Researcher: The target is a bacterial DUF4180 domain-containing protein: MEIIEHSLKGIKVAEVISNEIIIQNLEDAIDLMGNIYYQGFDKLILYQKNITADFFDLKTKLAGDILQKFAQYQLPLIIIGDFSIYSSKSLNDFIYESNQGRQVRFQSSLNEALNVL

The starting binder is a nanobody: EVQLQESGGGLVQAGGSLRLSCAASGSTFSDFVSGWYRQAPGKQREVVAVILRNGSTNYVDSVKGRFTISRDNAKNTVYLQMNSLKPEDTAVYYCNVLVRGSTFKLEWGKGTLVTVSS

In silico complex, binder last:
């Protein structure tokens, strides 16, 4: 796992780069948040491919549990990926509603992710 | 609650090596995010090396290839192997650990002095 730092408008943003699943479960997410906090980052960018598919199945409740922890630890999150591949109405509604706020956002590219910081 | 005890600091000539140890005691801690910071006289404290729960490591650029962080979970101890030491590595070295609770909290050791003479 590598971390690329983006320094924008006086904030430090961590972009996590990996060929592997970084978040399999809630404990992995908390560990990543702790690493980002330890290194002094203010926001986190993750790629869809680095998150277990169970996150995107709302019946597992994994997304709710993980995002509640991001809110608890006050760490805004951007997830980059292709979300058009999902047919679940509940997931699509969740993504739409999340994108109206600032705690978690779903973006299609790094450039878009950096523009909504 | 966790308490941290550093050891292994001292005086060494440039080009030499030292190994720092940080032993943790307490009932709640063994394999969390931990690492080493240093503070040179008149400078801000800076991160040196980090080790994650899964064993992945990160280093500040100035020590890459010379310093190695490692952890022994059975001994609840984190190490910093410092090779090819330079005078600019002179600092008080602090270990710390990230404790999880309702918030994140860093617990710090008292520090150990490393002096590198030319």

Where do they meet?

Modeller: On a mostly helical face of the target. Numbering each chain sequentially, the target's Glu27 and Asp31 form an acidic patch that pairs with binder arginines. The nanobody's CDR3 loop covers target Met33, Gly34 and Tyr37 and reaches Gln72 and Tyr73, while several binder residues surround target Tyr38. All structures and outcomes here are predictions, with no binding measurements behind them.

Researcher: What does Phe104Ile do to the binder?

Modeller: It ranks far worse. Phe104, in CDR3, lies against the target's Met33, Gly34, Tyr37 and Tyr73, and with isoleucine no reliable complex emerges. A short, branched side chain probably cannot cover that surface as a flat ring does. The starting sequence remains the working design.

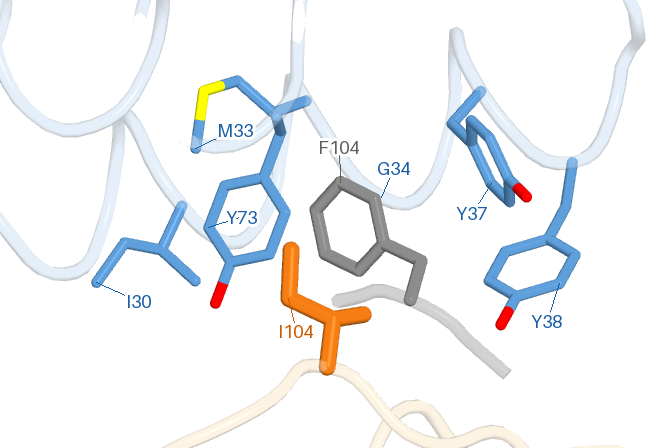
Phe104Ile near target Met33, Gly34, Tyr37 and Tyr73, with the old side chain gray, the new one orange and target residues blue. Only one of the repeated predictions is pictured each time, with dashes for its possible hydrogen bonds; the discussion ignores those that don't recur across predictions.

Researcher: And Arg53Ser + Arg100Lys + Gly101Asn?

Modeller: This mutant is a much poorer predicted binder and is dropped. Arg53 in CDR2 makes a salt bridge to target Asp31, Arg100 in CDR3 bridges to Glu27 and Asp31, and Gly101's backbone hydrogen-bonds to Gln72 and Tyr73. The mutant cannot be placed with confidence. Weaker charge pairing is a plausible cause, but the edits cannot be separated.

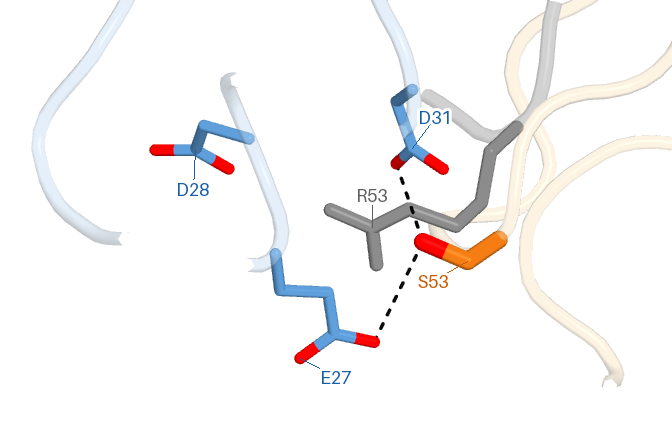
Arg53Ser beside target Glu27, Asp28 and Asp31.

Researcher: What about Arg100Lys + Thr103Leu + Leu106Asn, all in CDR3?

Modeller: It ranks far worse, so the working design stands. No dependable binding mode appears. Lysine keeps the charge but lacks arginine's broad hydrogen-bonding head, and asparagine puts a polar group where Leu106 meets target Tyr38. Either could matter, as could replacing Thr103, though it only grazes target Tyr73.

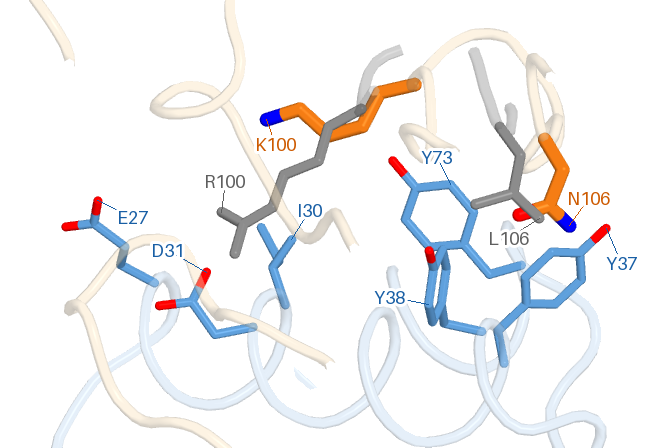
Arg100Lys and Leu106Asn with target Glu27, Asp31, Tyr37 and Tyr38.

Researcher: How does Val33Leu fare?

Modeller: It is a better predicted binder and becomes the working design. In CDR1, valine rests against target Asn35 and Tyr38. Leucine keeps those contacts and also reaches Gly34. Glycine leaves the helix surface exposed, and the longer side chain seems to fill that space.

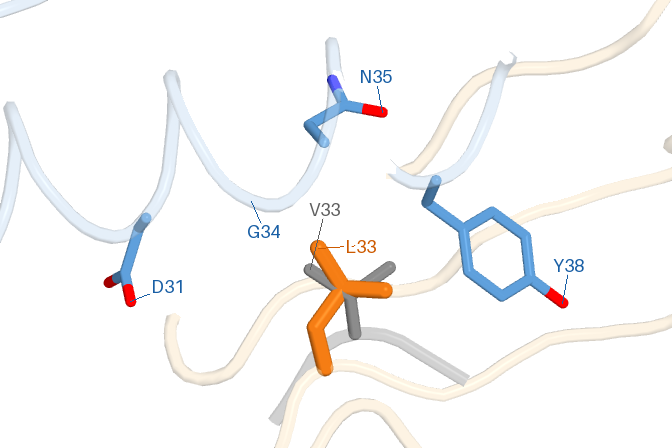
Val33Leu beside target Gly34, Asn35 and Tyr38.

Researcher: And Asn96Leu?

Modeller: That ranks worse and is set aside. Asn96, in CDR3, both touches and hydrogen-bonds to target Tyr38. Leucine still touches it, and binder Leu106 gains contact with target Tyr37, but position 96 now bonds only through its backbone. Extra packing apparently does not make up for the amide.

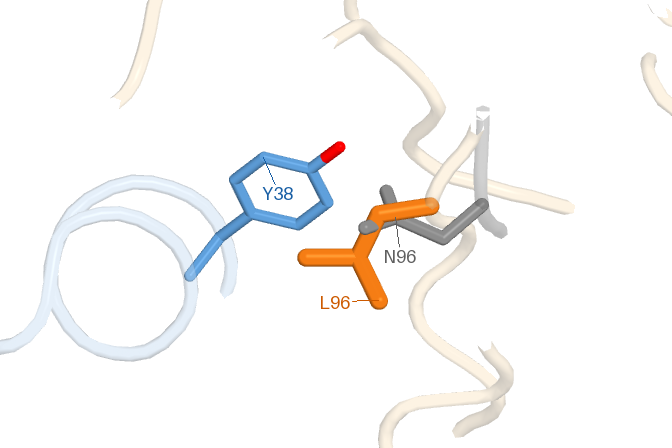
Asn96Leu next to target Tyr38.

Researcher: What happens with Ser34Thr?

Modeller: The ranking is about the same, so serine stays. Either residue at this CDR1 position only brushes target Tyr38, which likely leaves the added methyl little to do.

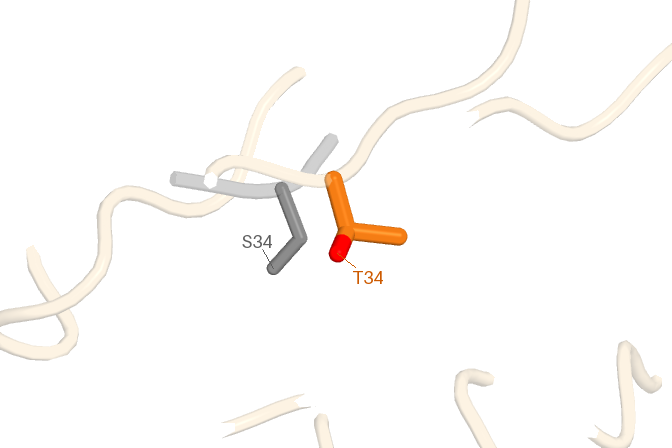
Ser34Thr, with no target residue near enough to be drawn.

Researcher: What about Phe104Lys?

Modeller: It is a far poorer predicted binder, and phenylalanine stays. The ring's contacts with target Met33, Gly34, Tyr37 and Tyr73 give way to an uncertain placement. Burying a charge in this largely nonpolar patch is presumably costly.

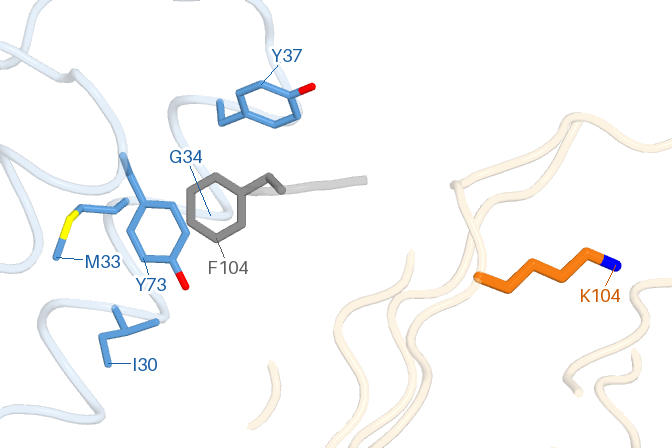
Phe104Lys laid onto the earlier design's pose, near target Met33, Gly34, Tyr37 and Tyr73.

Researcher: And Leu98Val + Gly101Ser + Phe104Leu?

Modeller: This CDR3 mutant ranks worse and is not kept. Leu98 touches target Gly34 and Tyr37, whereas valine touches Tyr37 and Tyr38. Ser101 retains the backbone bond to Gln72 but loses the one to Tyr73. Leu104 holds Met33, Tyr37 and Tyr73 and adds a backbone bond to Tyr37, yet it too leaves Gly34. Uncovering that glycine may contribute, though no edit is isolated.

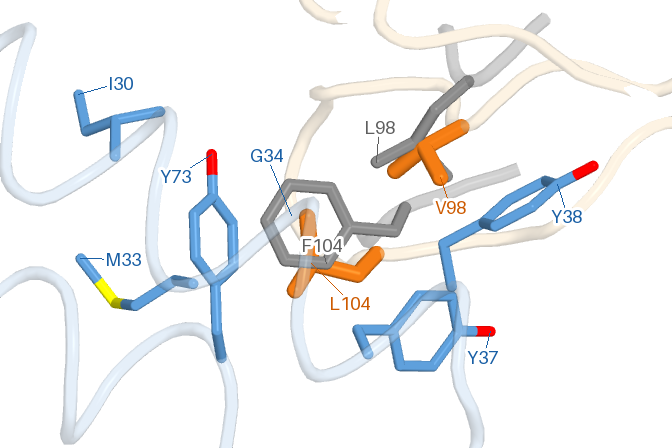
Phe104Leu and Leu98Val around target Met33, Gly34, Tyr37, Tyr38 and Tyr73.

Researcher: Does Thr103Ser change anything?

Modeller: It ranks about level with the working design, which keeps threonine. Both side chains make only glancing contact with target Tyr73, so the methyl appears unimportant.

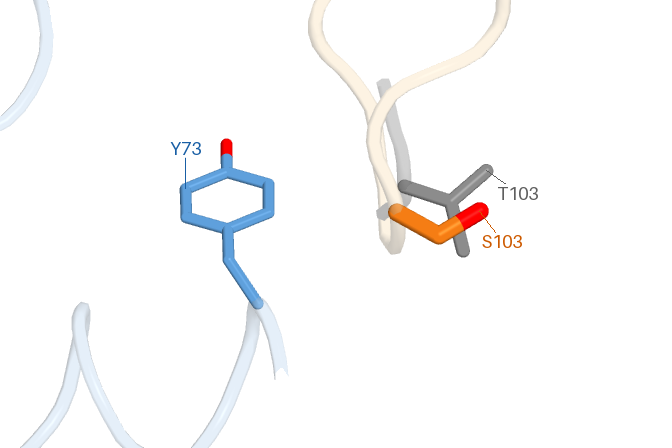
Thr103Ser beside target Tyr73.

Researcher: How about Asn58Gln + Ser102Pro + Leu106Ile?

Modeller: The mutant is a better predicted binder, and all three edits carry forward. Ile106 spans target Tyr37 and Tyr38, where leucine meets only Tyr38. Ser102 lightly touches Gln72 and Tyr73 in the preceding design, while Pro102 makes a backbone bond to Gln72 and may stiffen the loop. In CDR2, Gln58 gives up asparagine's faint contacts. The binder's framework Tyr37 also loses a hydrogen bond to the backbone of target Tyr38, and binder Leu52 eases away from target Asn35. The CDR3 gains may outweigh these losses, but the credit cannot be divided.

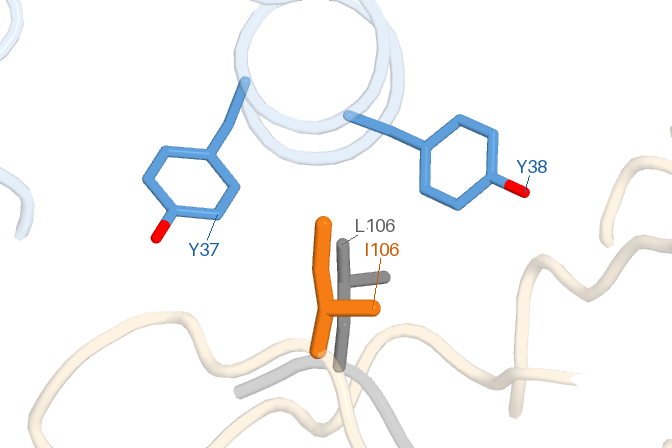
Leu106Ile with target Tyr37 and Tyr38.

Researcher: And Ser34Ile + Arg100Thr + Gly101Thr?

Modeller: It ranks far worse and is discarded. No trustworthy complex forms. Threonine cannot reproduce Arg100's salt bridges to target Glu27 and Asp31 or its reach over Ile30, which makes that edit a suspect. Branched residues replacing Gly101 and the peripheral Ser34 could also strain their loops.

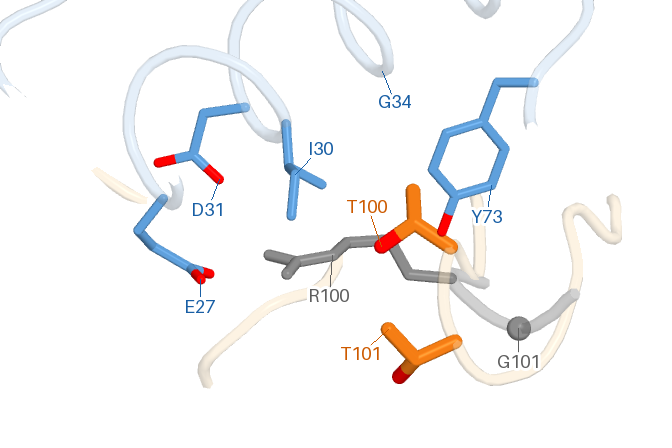
Arg100Thr and Gly101Thr laid onto the earlier design's pose, near target Glu27, Ile30, Asp31 and Tyr73.

Researcher: What does Phe104His give?

Modeller: A much poorer predicted binder, so it is not adopted. Of phenylalanine's partners, histidine retains only target Tyr73, and the nanobody shifts. Binder Leu33 and Val50 leave target Tyr38, and Asn96 loses its hydrogen bond there. New contacts with target Met1, Asn35 and Gln39 do not compensate. A ring alone seems insufficient when it is smaller and more polar.

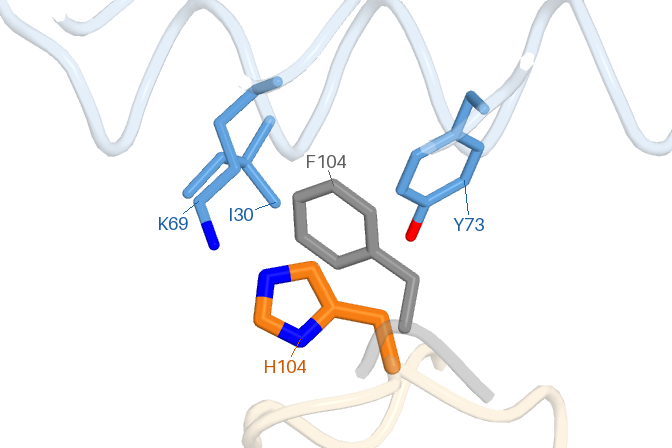
Phe104His with the old binder laid onto the new pose, near target Ile30, Lys69 and Tyr73.

Researcher: And Gly35Tyr in the binder?

Modeller: The mutant ranks far worse, and glycine stays. This CDR1 glycine lightly touches target Tyr38, and with tyrosine the docking becomes uncertain. Having no side chain probably leaves the room that the target's ring needs.

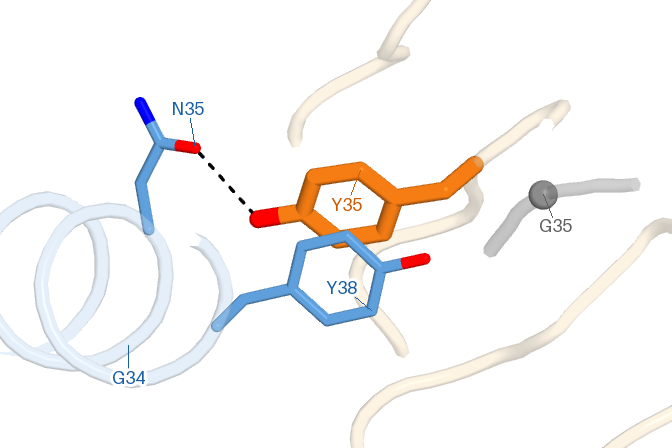
Gly35Tyr beside target Gly34, Asn35 and Tyr38.

Researcher: What about Arg53Gln + Leu98Glu + Arg100Asn?

Modeller: It is a far poorer predicted binder and goes no further. Both arginines facing target Glu27 and Asp31 become neutral, and an acid replaces the leucine covering Gly34 and Tyr37. No convincing arrangement results. Lost attraction and a buried negative charge are both reasonable explanations.

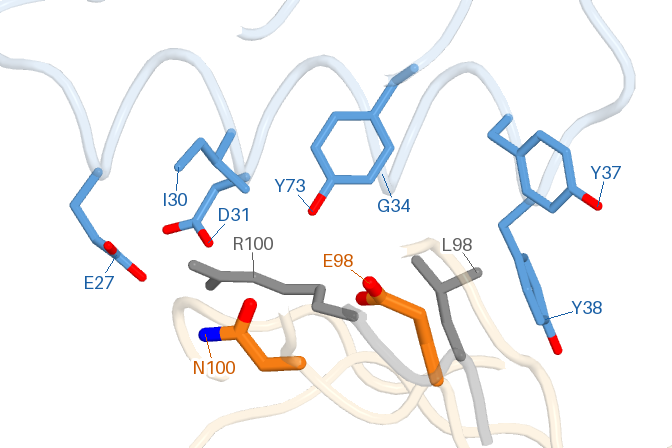
Arg100Asn and Leu98Glu laid onto the earlier design's pose, near target Glu27, Asp31, Gly34 and Tyr37.

Researcher: How does Gly35Arg compare?

Modeller: Far worse in the ranking, leaving the working design unchanged. The glycine's light contact with target Tyr38 gives way to another unresolved complex. Arginine and tyrosine differ chemically but are both large, which suggests crowding.

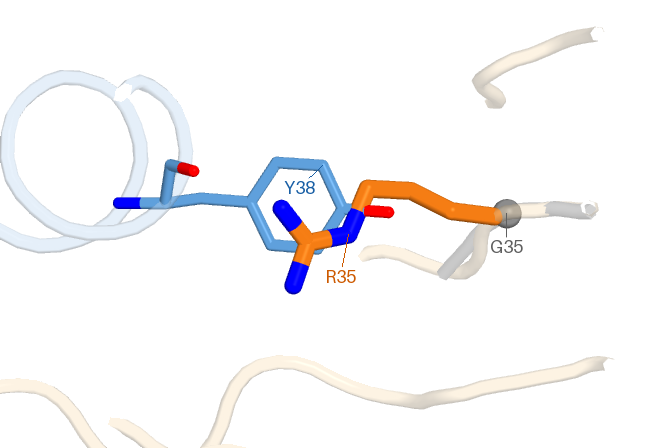
Gly35Arg laid onto the earlier design's pose, beside target Tyr38.

Researcher: And Leu52Thr?

Modeller: It ranks better and joins the working design. Both residues only skim target Asn35 from CDR2, and the changes lie elsewhere. Binder Tyr37 regains its hydrogen bond to the backbone of target Tyr38, and binder Gln58 forms one to Gln39. The smaller side chain may let this face settle closer.

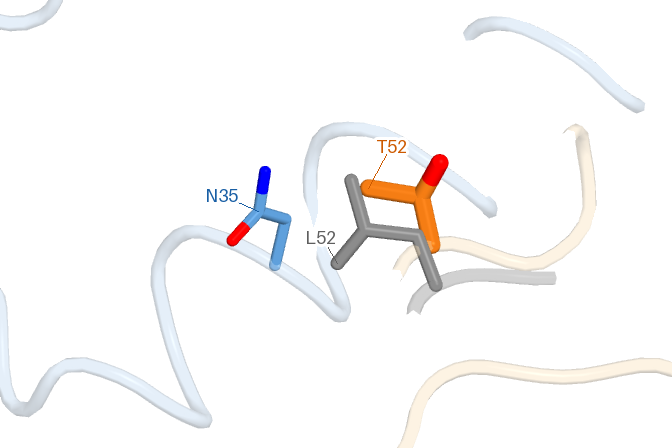
Leu52Thr next to target Asn35.

Researcher: What comes of Phe29Leu + Phe32Met + Ser34Thr?

Modeller: A better predicted binder, and these CDR1 edits are kept. Positions 29 and 32 have no lasting target contact before or after, and Thr34 loses serine's faint touch on target Tyr38. Binder Gln58 gains a hydrogen bond to target Asn35, while binder Gly35 loses a backbone bond to Tyr38. These contacts do not clearly explain the gain. Ser34Thr alone is neutral in an earlier design, so the other edits may be reshaping the loop.

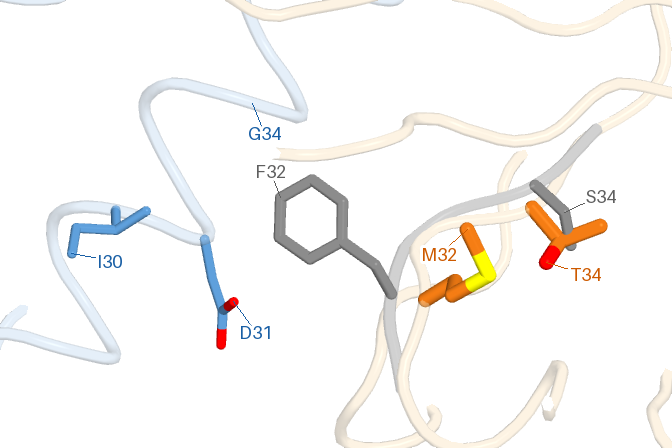
Phe32Met and Ser34Thr near target Ile30, Asp31 and Gly34.

Researcher: Which design is best overall?

Modeller: That last mutant, which ranks far better than the start and has a confidently predicted interface. It carries Phe29Leu + Phe32Met + Val33Leu + Ser34Thr + Leu52Thr + Asn58Gln + Ser102Pro + Leu106Ile.

Its sequence is: EVQLQESGGGLVQAGGSLRLSCAASGSTLSDMLTGWYRQAPGKQREVVAVITRNGSTQYVDSVKGRFTISRDNAKNTVYLQMNSLKPEDTAVYYCNVLVRGPTFKIEWGKGTLVTVSS

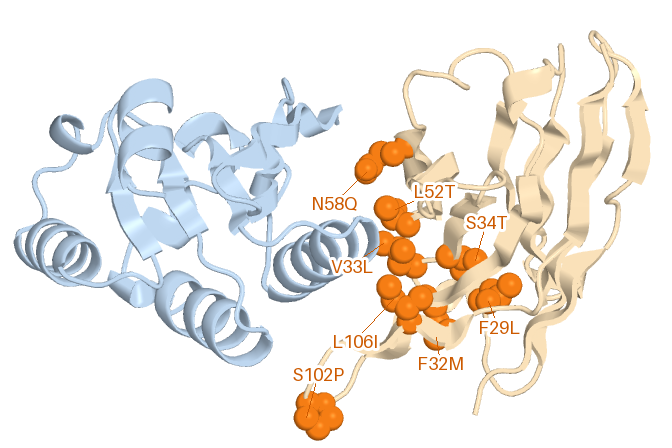
The final complex, with the target pale blue, the binder pale orange and side chains that differ from the start as orange spheres.

Researcher: So what does this target want from a binder?

Modeller: The predictions favor nonpolar cover for target Met33, Gly34, Tyr37 and Tyr73, with phenylalanine at binder position 104 flanked by Leu98 and Ile106. Around target Tyr38 they favor Leu33, Val50 and the binder's Tyr37 for packing, Asn96 for hydrogen bonding, and glycine at 35 for room.

Target Glu27 and Asp31 are matched by Arg53 and Arg100. Every mutant replacing either ranks far worse, although always alongside other edits. At the edges, the backbones of Gly101 and Pro102 bond to target Tyr73 and Gln72, and Gln58 bonds to Asn35 and Gln39, apparently helped by the small Thr52.

The predictions argue against bulk at binder position 35, against swapping Asn96's amide for a hydrocarbon, and against polar, charged or short branched side chains at 104. Exchanging serine and threonine at 34 or 103 makes little difference by itself.